The binder covers a largely hydrophobic surface on a PE domain-containing protein from Acidobacteriaceae, made up of several helices, a short strand and the loop near the start of the chain. The binder is an 82-residue miniprotein with two long helices.

Target sequence: MSREINITVGSDTAATQLRQDFDELIARVNGDMMFQSIQADDPVSVEAAVTNAERSIDAHLREFTENGALQSLAGEIKQQFRESIEAQAKAAAQYAR

Starting binder: SEISINEKKLYQMINIDFLLILASVAQKKAEKELKELKKELKKNKGGEEEIKKQIKIAEELIEFFKEKKKGLRKKMRRVMAQ

A model of the two together, with the target as the first chain:
Amino acid sequence: MSREINITVGSDTAATQLRQDFDELIARVNGDMMFQSIQADDPVSVEAAVTNAERSIDAHLREFTENGALQSLAGEIKQQFRESIEAQAKAAAQYAR
Amino acid sequence: SEISINEKKLYQMINIDFLLILASVAQKKAEKELKELKKELKKNKGGEEEIKKQIKIAEELIEFFKEKKKGLRKKMRRVMAQ
């Protein structure tokens, strides 16, 4: 048997730990741990927010290290989050004008 | 002030969207693994019981993230309505 099952499914214990870690992450994010002043019409401020978000993603994925399930996806998560921050800042800047 | 309220609203939306992205990426990975497990079950008579266990685990993870995303989207709508 040479089948390999990759990252999300291992044992029932690993899956249980992943769910618990995600719920803990929700609680931490609700505390505004990624809070940063963003001037939506200032590209330097938006890039600073993206940089801070990337560091926060790396920090949060370290907290998943016992599971490891999301670490291989960090690049995709960072890219999608950068796009989200940029889009929301653009929308906020257009509203404020 | 209204400017301060709008900045906090933006931060709340960004934080919720981070969790939505994380859940979506995790769900997509579990769905990909589920697809491969179902292929293996069709091809391989050896190890069927273990493959079926792993299928159940993947299905439960997919449902977990779907449910979390529903709650996060509801929270996003409430934040956007502030």

All structures and binding outcomes here are predicted, not measured. Every mutation is in the binder, and each mutant is compared with the reference, the best design so far, which is initially the starting binder.

## Mutant 1

Are Glu33 to Arg and Phe65 to Leu expected to raise or lower affinity? They are expected to lower it sharply, and both are dropped.

In the reference, Glu33 hydrogen-bonds to the backbone of target Ile7 and Thr8, while Phe65 rests on target Leu18 and Phe22. The mutant cannot be placed reliably, so its contacts are unknown. Reversing a charge or shrinking a hydrophobic side chain could each be responsible.

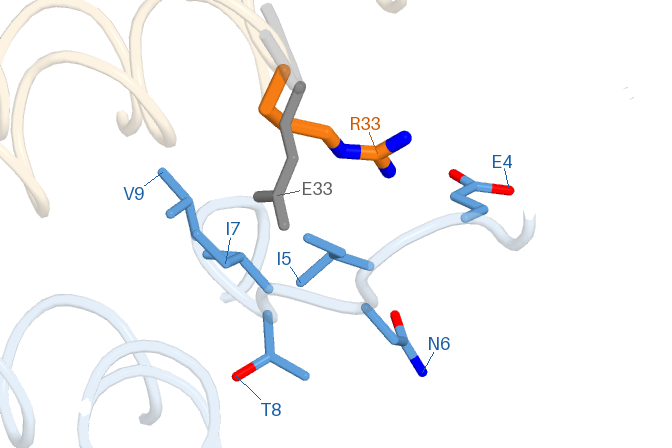
Glu33 to Arg, with the old side chain in gray, the new one in orange, and target residues including Ile7 and Thr8 in blue. Throughout, dashed lines are the polar contacts of just the one model drawn; some don't hold up in repeat predictions, and the text doesn't count them.

## Mutant 2

Do Phe64 to Tyr and Lys68 to Asp strengthen the binder's hold? No, predicted binding gets much weaker, and the reference stands.

Phe64 lies against target Arg19, Phe22 and Asp23, and Lys68 forms a salt bridge with that same Asp23. No dependable bound structure emerges for the mutant, but Asp68 would plausibly turn that attraction into repulsion.

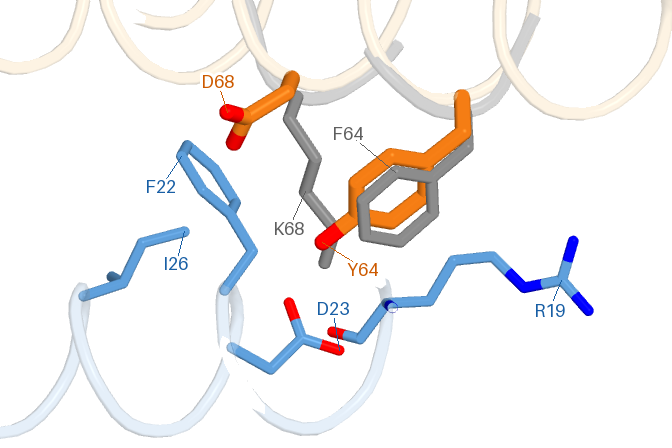
Phe64 to Tyr and Lys68 to Asp, overlaid on the earlier pose beside target Arg19, Phe22 and Asp23.

## Mutant 3

Is the mutant with Gln12 to Asn and Met13 to Tyr an improvement over the reference? No, it is predicted to be on par, and is not kept.

Position 12 finds no lasting partner either way. Tyr13 leans on target Gln88, which Met13 only grazed, but binder Tyr11 loses contacts with target Ser37 and Ile38. The gains and losses may cancel.

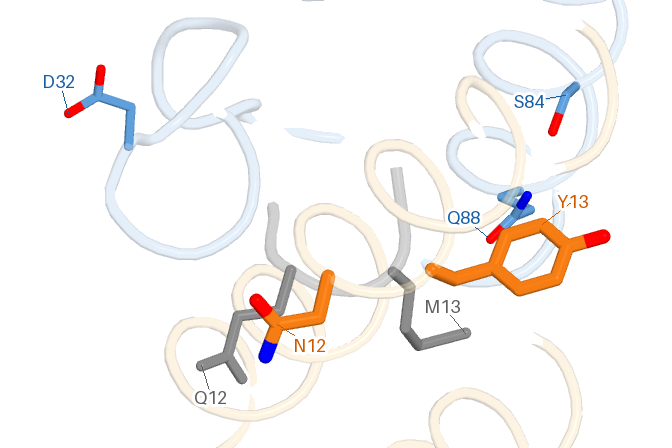
Gln12 to Asn and Met13 to Tyr, with target Asp32, Ser84 and Gln88.

## Mutant 4

If Glu7 to Ile and Ile21 to Met were the only differences, would binding remain the same? No, it is predicted to decrease, so neither is kept.

Binder Ile7 reaches target Phe35, Gln36 and Ile38, where glutamate hardly made contact. However, Ile21 touched target Ile77, Gln80 and Phe81, whereas Met21 retains only Gln80, and the binder shifts. Branched isoleucine may fit that hydrophobic patch better than flexible methionine.

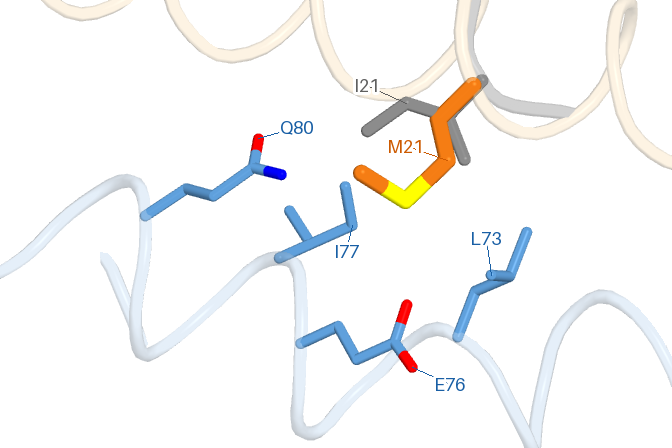
Ile21 to Met near target Ile77 and Gln80, with the old binder overlaid on the new pose.

## Mutant 5

Do Ala30 to Phe and Glu33 to Asp represent an improvement in binding? Yes, a predicted improvement, and this mutant becomes the reference.

Ala30 scarcely reached target Thr8, but Phe30 settles against target Val9 and Leu18, probably filling hydrophobic space. Asp33 gives up glutamate's hydrogen bonds to the target backbone and sits against target Ile7 and Val9. Neither mutation can be credited alone.

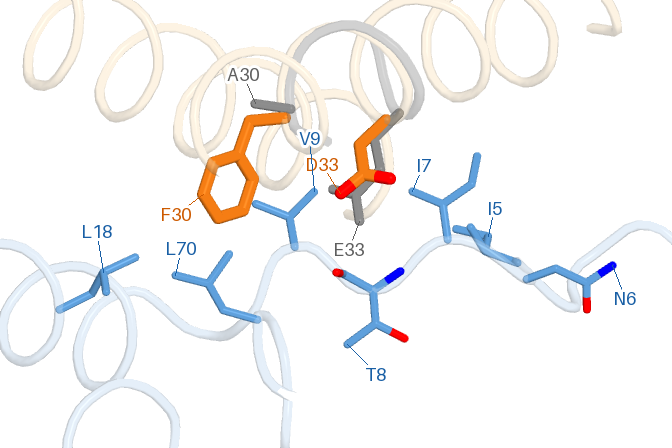
Ala30 to Phe and Glu33 to Asp, with target Ile7, Thr8, Val9 and Leu18.

## Mutant 6

Should Asn15 to Gly and Asp33 to Gln enhance or reduce affinity? They are expected to reduce it, and are discarded.

Asn15 contacts target Val29 and Met34, while glycine, lacking a side chain, only skims that area. Gln33 keeps aspartate's neighbors, target Ile7 and Val9, but not its charge. Either loss could matter.

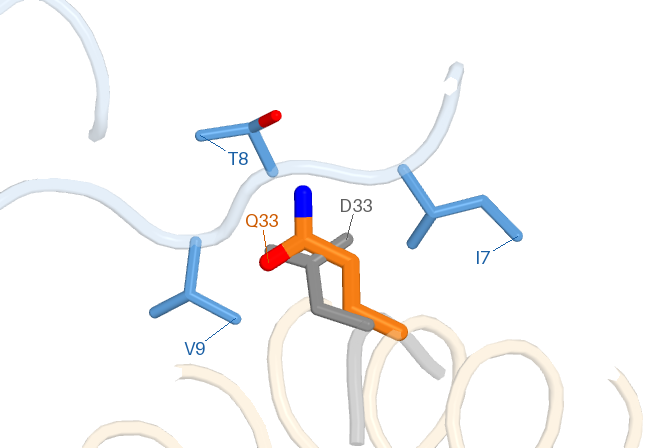
Asp33 to Gln beside target Ile7, Thr8 and Val9.

## Mutant 7

Do Glu36 to Asp and Lys68 to Leu tighten the binder's grip? No, modelled binding weakens, and the reference stays.

Position 36 touches target Ile7 either way. Leu68 meets target Ile26, but loses lysine's contact with target Phe22 and its salt bridge to target Asp23. As in mutant 2, the result suggests that a positive charge is useful here.

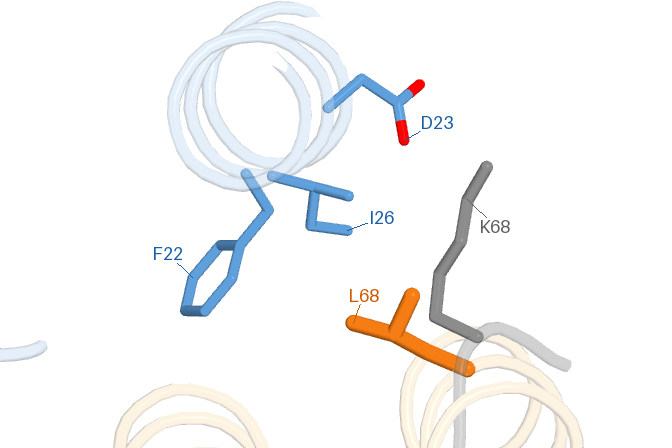
Lys68 to Leu, with target Phe22, Asp23 and Ile26.

## Mutant 8

Does the mutant with Glu36 to Gln and Glu60 to Val improve on the reference? No, its computed binding is comparable, and it is set aside.

Gln36 preserves the contact with target Ile7, and Val60 rests on target Arg19, which Glu60 only brushed. Neither negative charge appears essential.

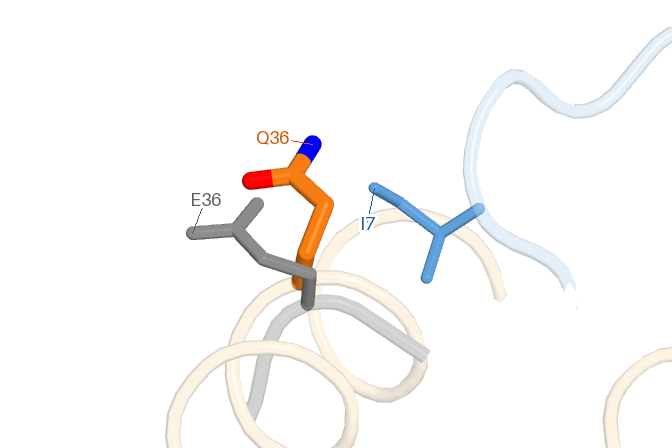
Glu36 to Gln next to target Ile7.

## Mutant 9

With only Phe30 to Gln and Leu61 to Met changed, would binding stay the same? No, it is predicted to fall, and both are rejected.

Gln30 loses the ring's packing against target Val9 and Leu18. Met61 keeps leucine's contacts with target Ala15 and Arg19 and adds target Leu18. That addition apparently cannot make up for a polar residue at position 30.

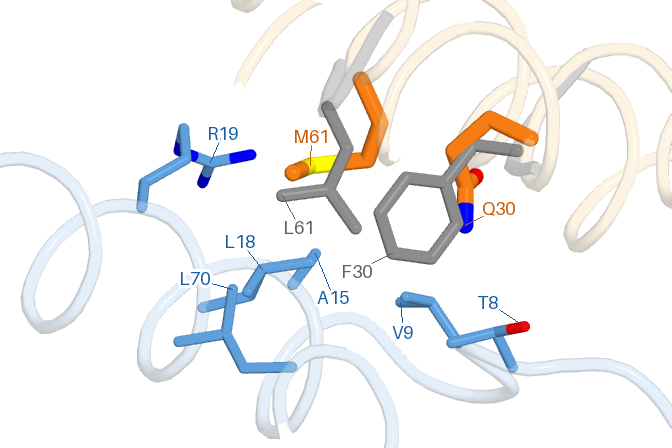
Phe30 to Gln and Leu61 to Met among target Val9, Ala15, Leu18 and Arg19.

## Mutant 10

Do Asn15 to Phe and Phe64 to Tyr amount to better binding? No, predicted binding is neither better nor worse, so the reference remains.

Phe15 keeps target Val29 and trades target Met34 for Arg28 and Ile57, while binder Leu10 loses contacts. Tyr64 retains the old ring's packing and adds hydrogen bonds to target Asp23 and the backbone of target Arg19. Its tolerance here points toward Asp68 as the likelier problem in mutant 2.

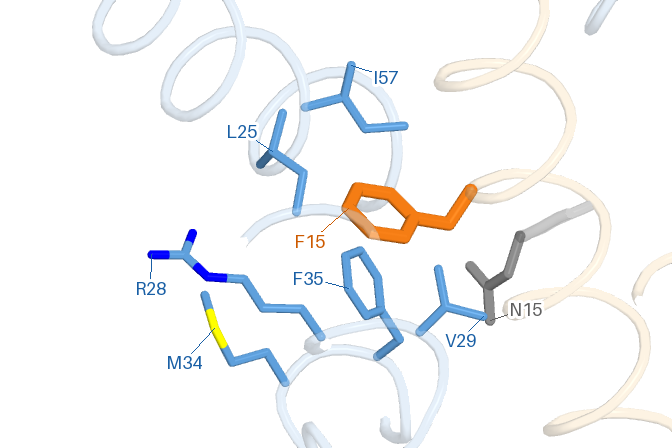
Asn15 to Phe, with target Arg28, Val29, Met34 and Ile57.

## Mutant 11

Are Glu2 to Phe and Met13 to His expected to enhance or reduce affinity? They are expected to enhance it, and both enter the reference.

Glu2 had no stable partner, whereas Phe2 lies on target Ile85 and Gln88. His13 exchanges methionine's faint contact with target Gln88 for target Met33 and Phe35. The binder shifts, and its Lys8 gains a backbone hydrogen bond with target Ala40 and a salt bridge with target Asp41. The benefit may come from this whole rearrangement.

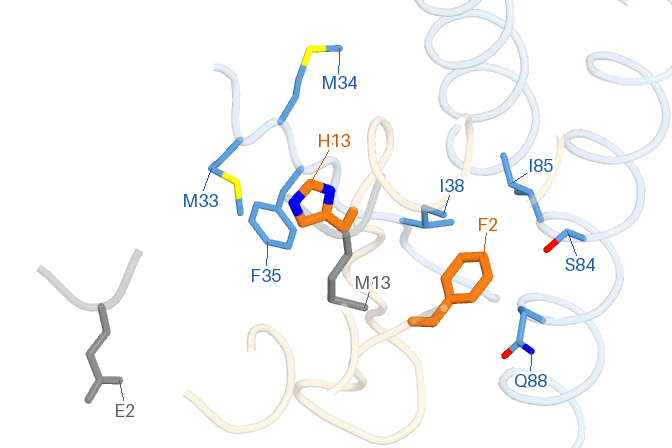
Glu2 to Phe and Met13 to His near target Met33, Phe35, Ile85 and Gln88, with the old binder overlaid on the new pose.

## Mutant 12

Do Val25 to Met and Lys75 to Arg strengthen the hold on the target? No, predicted binding is far weaker, and neither is retained.

Met25 keeps valine's contacts with target Leu73, Glu76 and Ile77 but loses Gln80. Arg75 hydrogen-bonds to target Asn30, as lysine did, and binder Val79 leaves target Met33. These modest changes do not explain so large a drop.

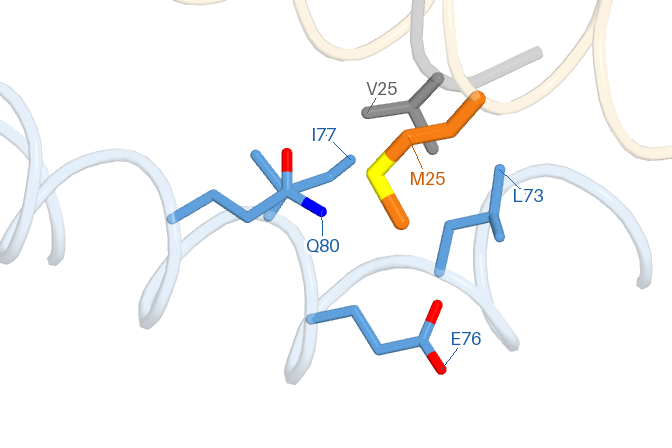
Val25 to Met, with target Leu73, Glu76, Ile77 and Gln80.

## Mutant 13

Is the mutant with Ile14 to Val and Glu36 to Val an advance on the reference? Yes, it is predicted to bind better and takes its place.

Val14 preserves the backbone hydrogen bond with target Met34 and the contact with target Gln36, while Val36 largely withdraws from target Ile7. The gains lie elsewhere: binder Asn15 hydrogen-bonds to target Asp32, and binder Phe30 and Asp33 engage target Thr8. The smaller side chains may let their neighbors settle closer.

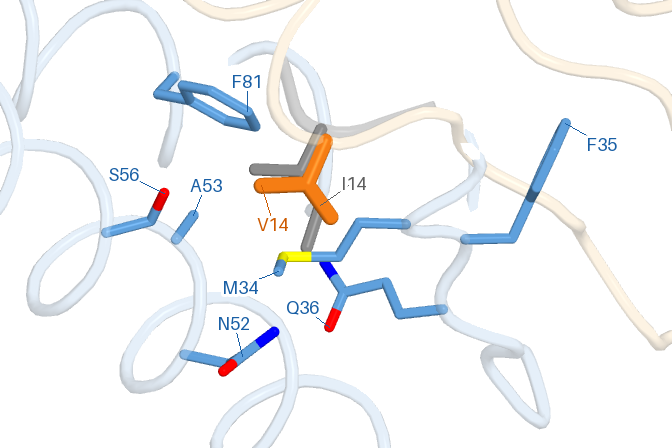
Ile14 to Val beside target Met34, Phe35 and Gln36.

## Mutant 14

If Lys8 to Gly and Asn15 to Gly were the only changes, would binding remain the same? Yes, about the same by prediction, and the reference is kept.

Gly8 loses the salt bridge to target Asp41 but still bonds to the backbone of target Ala40. Gly15 forfeits hydrogen bonds to target Asp32, Ser56 and His60. New packing, including binder Leu10 on target Ile38, may compensate. This casts some suspicion on Gln33 in mutant 6, although the pose has since changed.

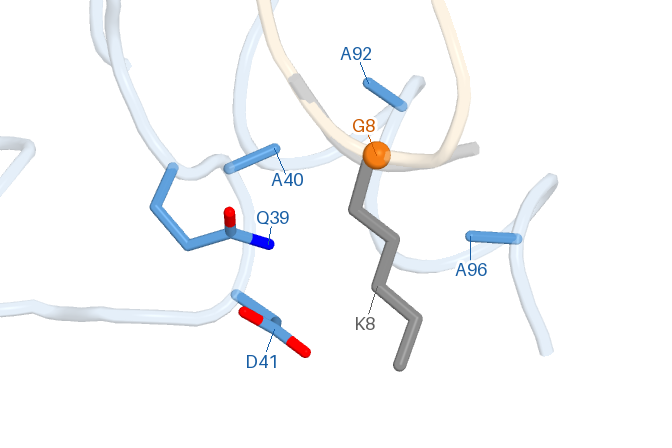
Lys8 to Gly, with target Gln39, Ala40 and Asp41.

## Mutant 15

Do Phe30 to Leu and Glu50 to Gln bring an improvement in binding? No, computed binding is roughly unchanged, and neither is adopted.

Leu30 contacts target Ile7 and Thr8, where Phe30 covered target Thr8, Val9 and Leu18. Position 50 remains at the fringe, near target Gly10. A sizeable hydrophobic side chain seems sufficient at position 30, even without a ring.

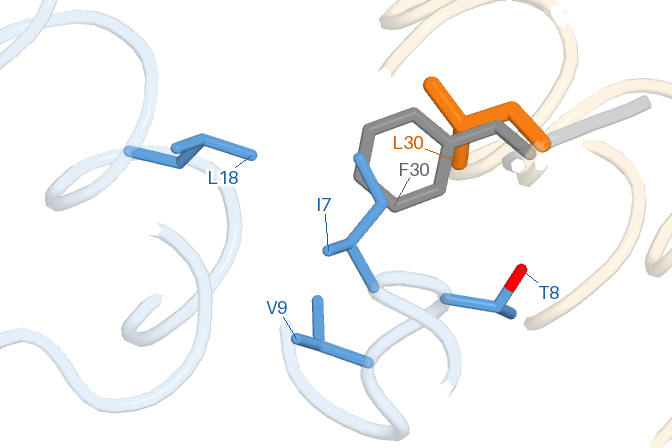
Phe30 to Leu among target Ile7, Thr8, Val9 and Leu18.

## Mutant 16

Are His13 to Phe and Asp17 to Ser expected to raise or lower affinity? They are expected to lower it greatly, and both are dropped.

His13 hydrogen-bonds to the backbone of target Asp32 and rests on target Phe35. Phe13, whose ring cannot form that bond, finds no consistent partner. Ser17 nearly loses aspartate's contact with target Phe81. The binder shifts, undoing the contacts of its Phe2 and the backbone bond of its Lys8, so either mutation may have unseated the region.

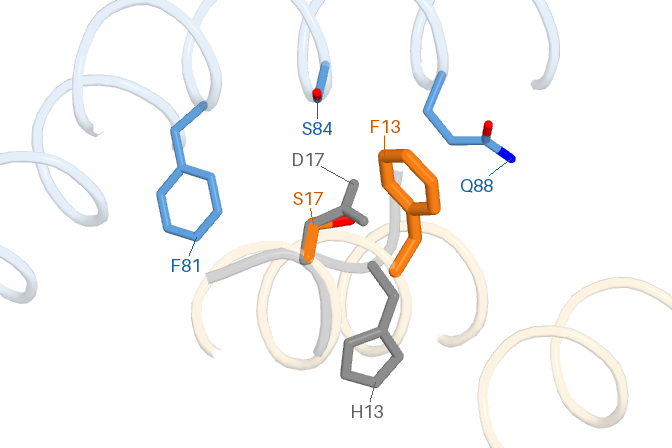
His13 to Phe and Asp17 to Ser near target Phe81, Ser84 and Gln88, with the old binder overlaid on the new pose.

## What the target favors

The best design is mutant 13, predicted to bind far better than the start. It carries Glu2 to Phe, Met13 to His, Ile14 to Val, Ala30 to Phe, Glu33 to Asp and Glu36 to Val.

Final binder: SFISINEKKLYQHVNIDFLLILASVAQKKFEKDLKVLKKELKKNKGGEEEIKKQIKIAEELIEFFKEKKKGLRKKMRRVMAQ

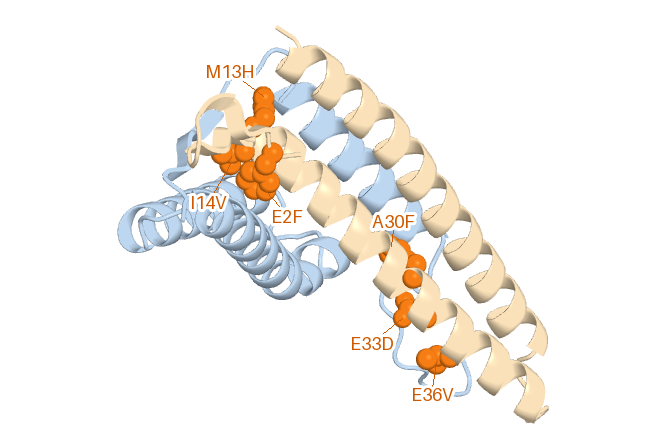
The final complex, with the target in pale blue, the binder in pale orange, and side chains that differ from the start as orange spheres.

The predictions favor a broad hydrophobic face: binder Phe18, Leu19, Ile21, Leu22, Val25, Phe64 and Phe65 cover the target helices around Phe22, Ile77 and Phe81. Binder positions 8, 10, 12 and 14 pair through their backbones with the target stretch from Met34 to Ala40.

Because mutations came in pairs, individual preferences are inferences. On the binder, the predictions favor Phe or Leu at position 30, Asp at 33, and Lys at 68 opposite target Asp23. They also favor Phe2 together with His13, and Val14 together with Val36. Positions 8, 15, 50 and 60 appear more forgiving, and 64 accepts Tyr.

They argue against a polar residue at 30, removing the charge at 33 or 68, and methionine in place of the branched residues at 21 and 25. They also disfavor replacing His13 and Asp17 together with Phe and Ser.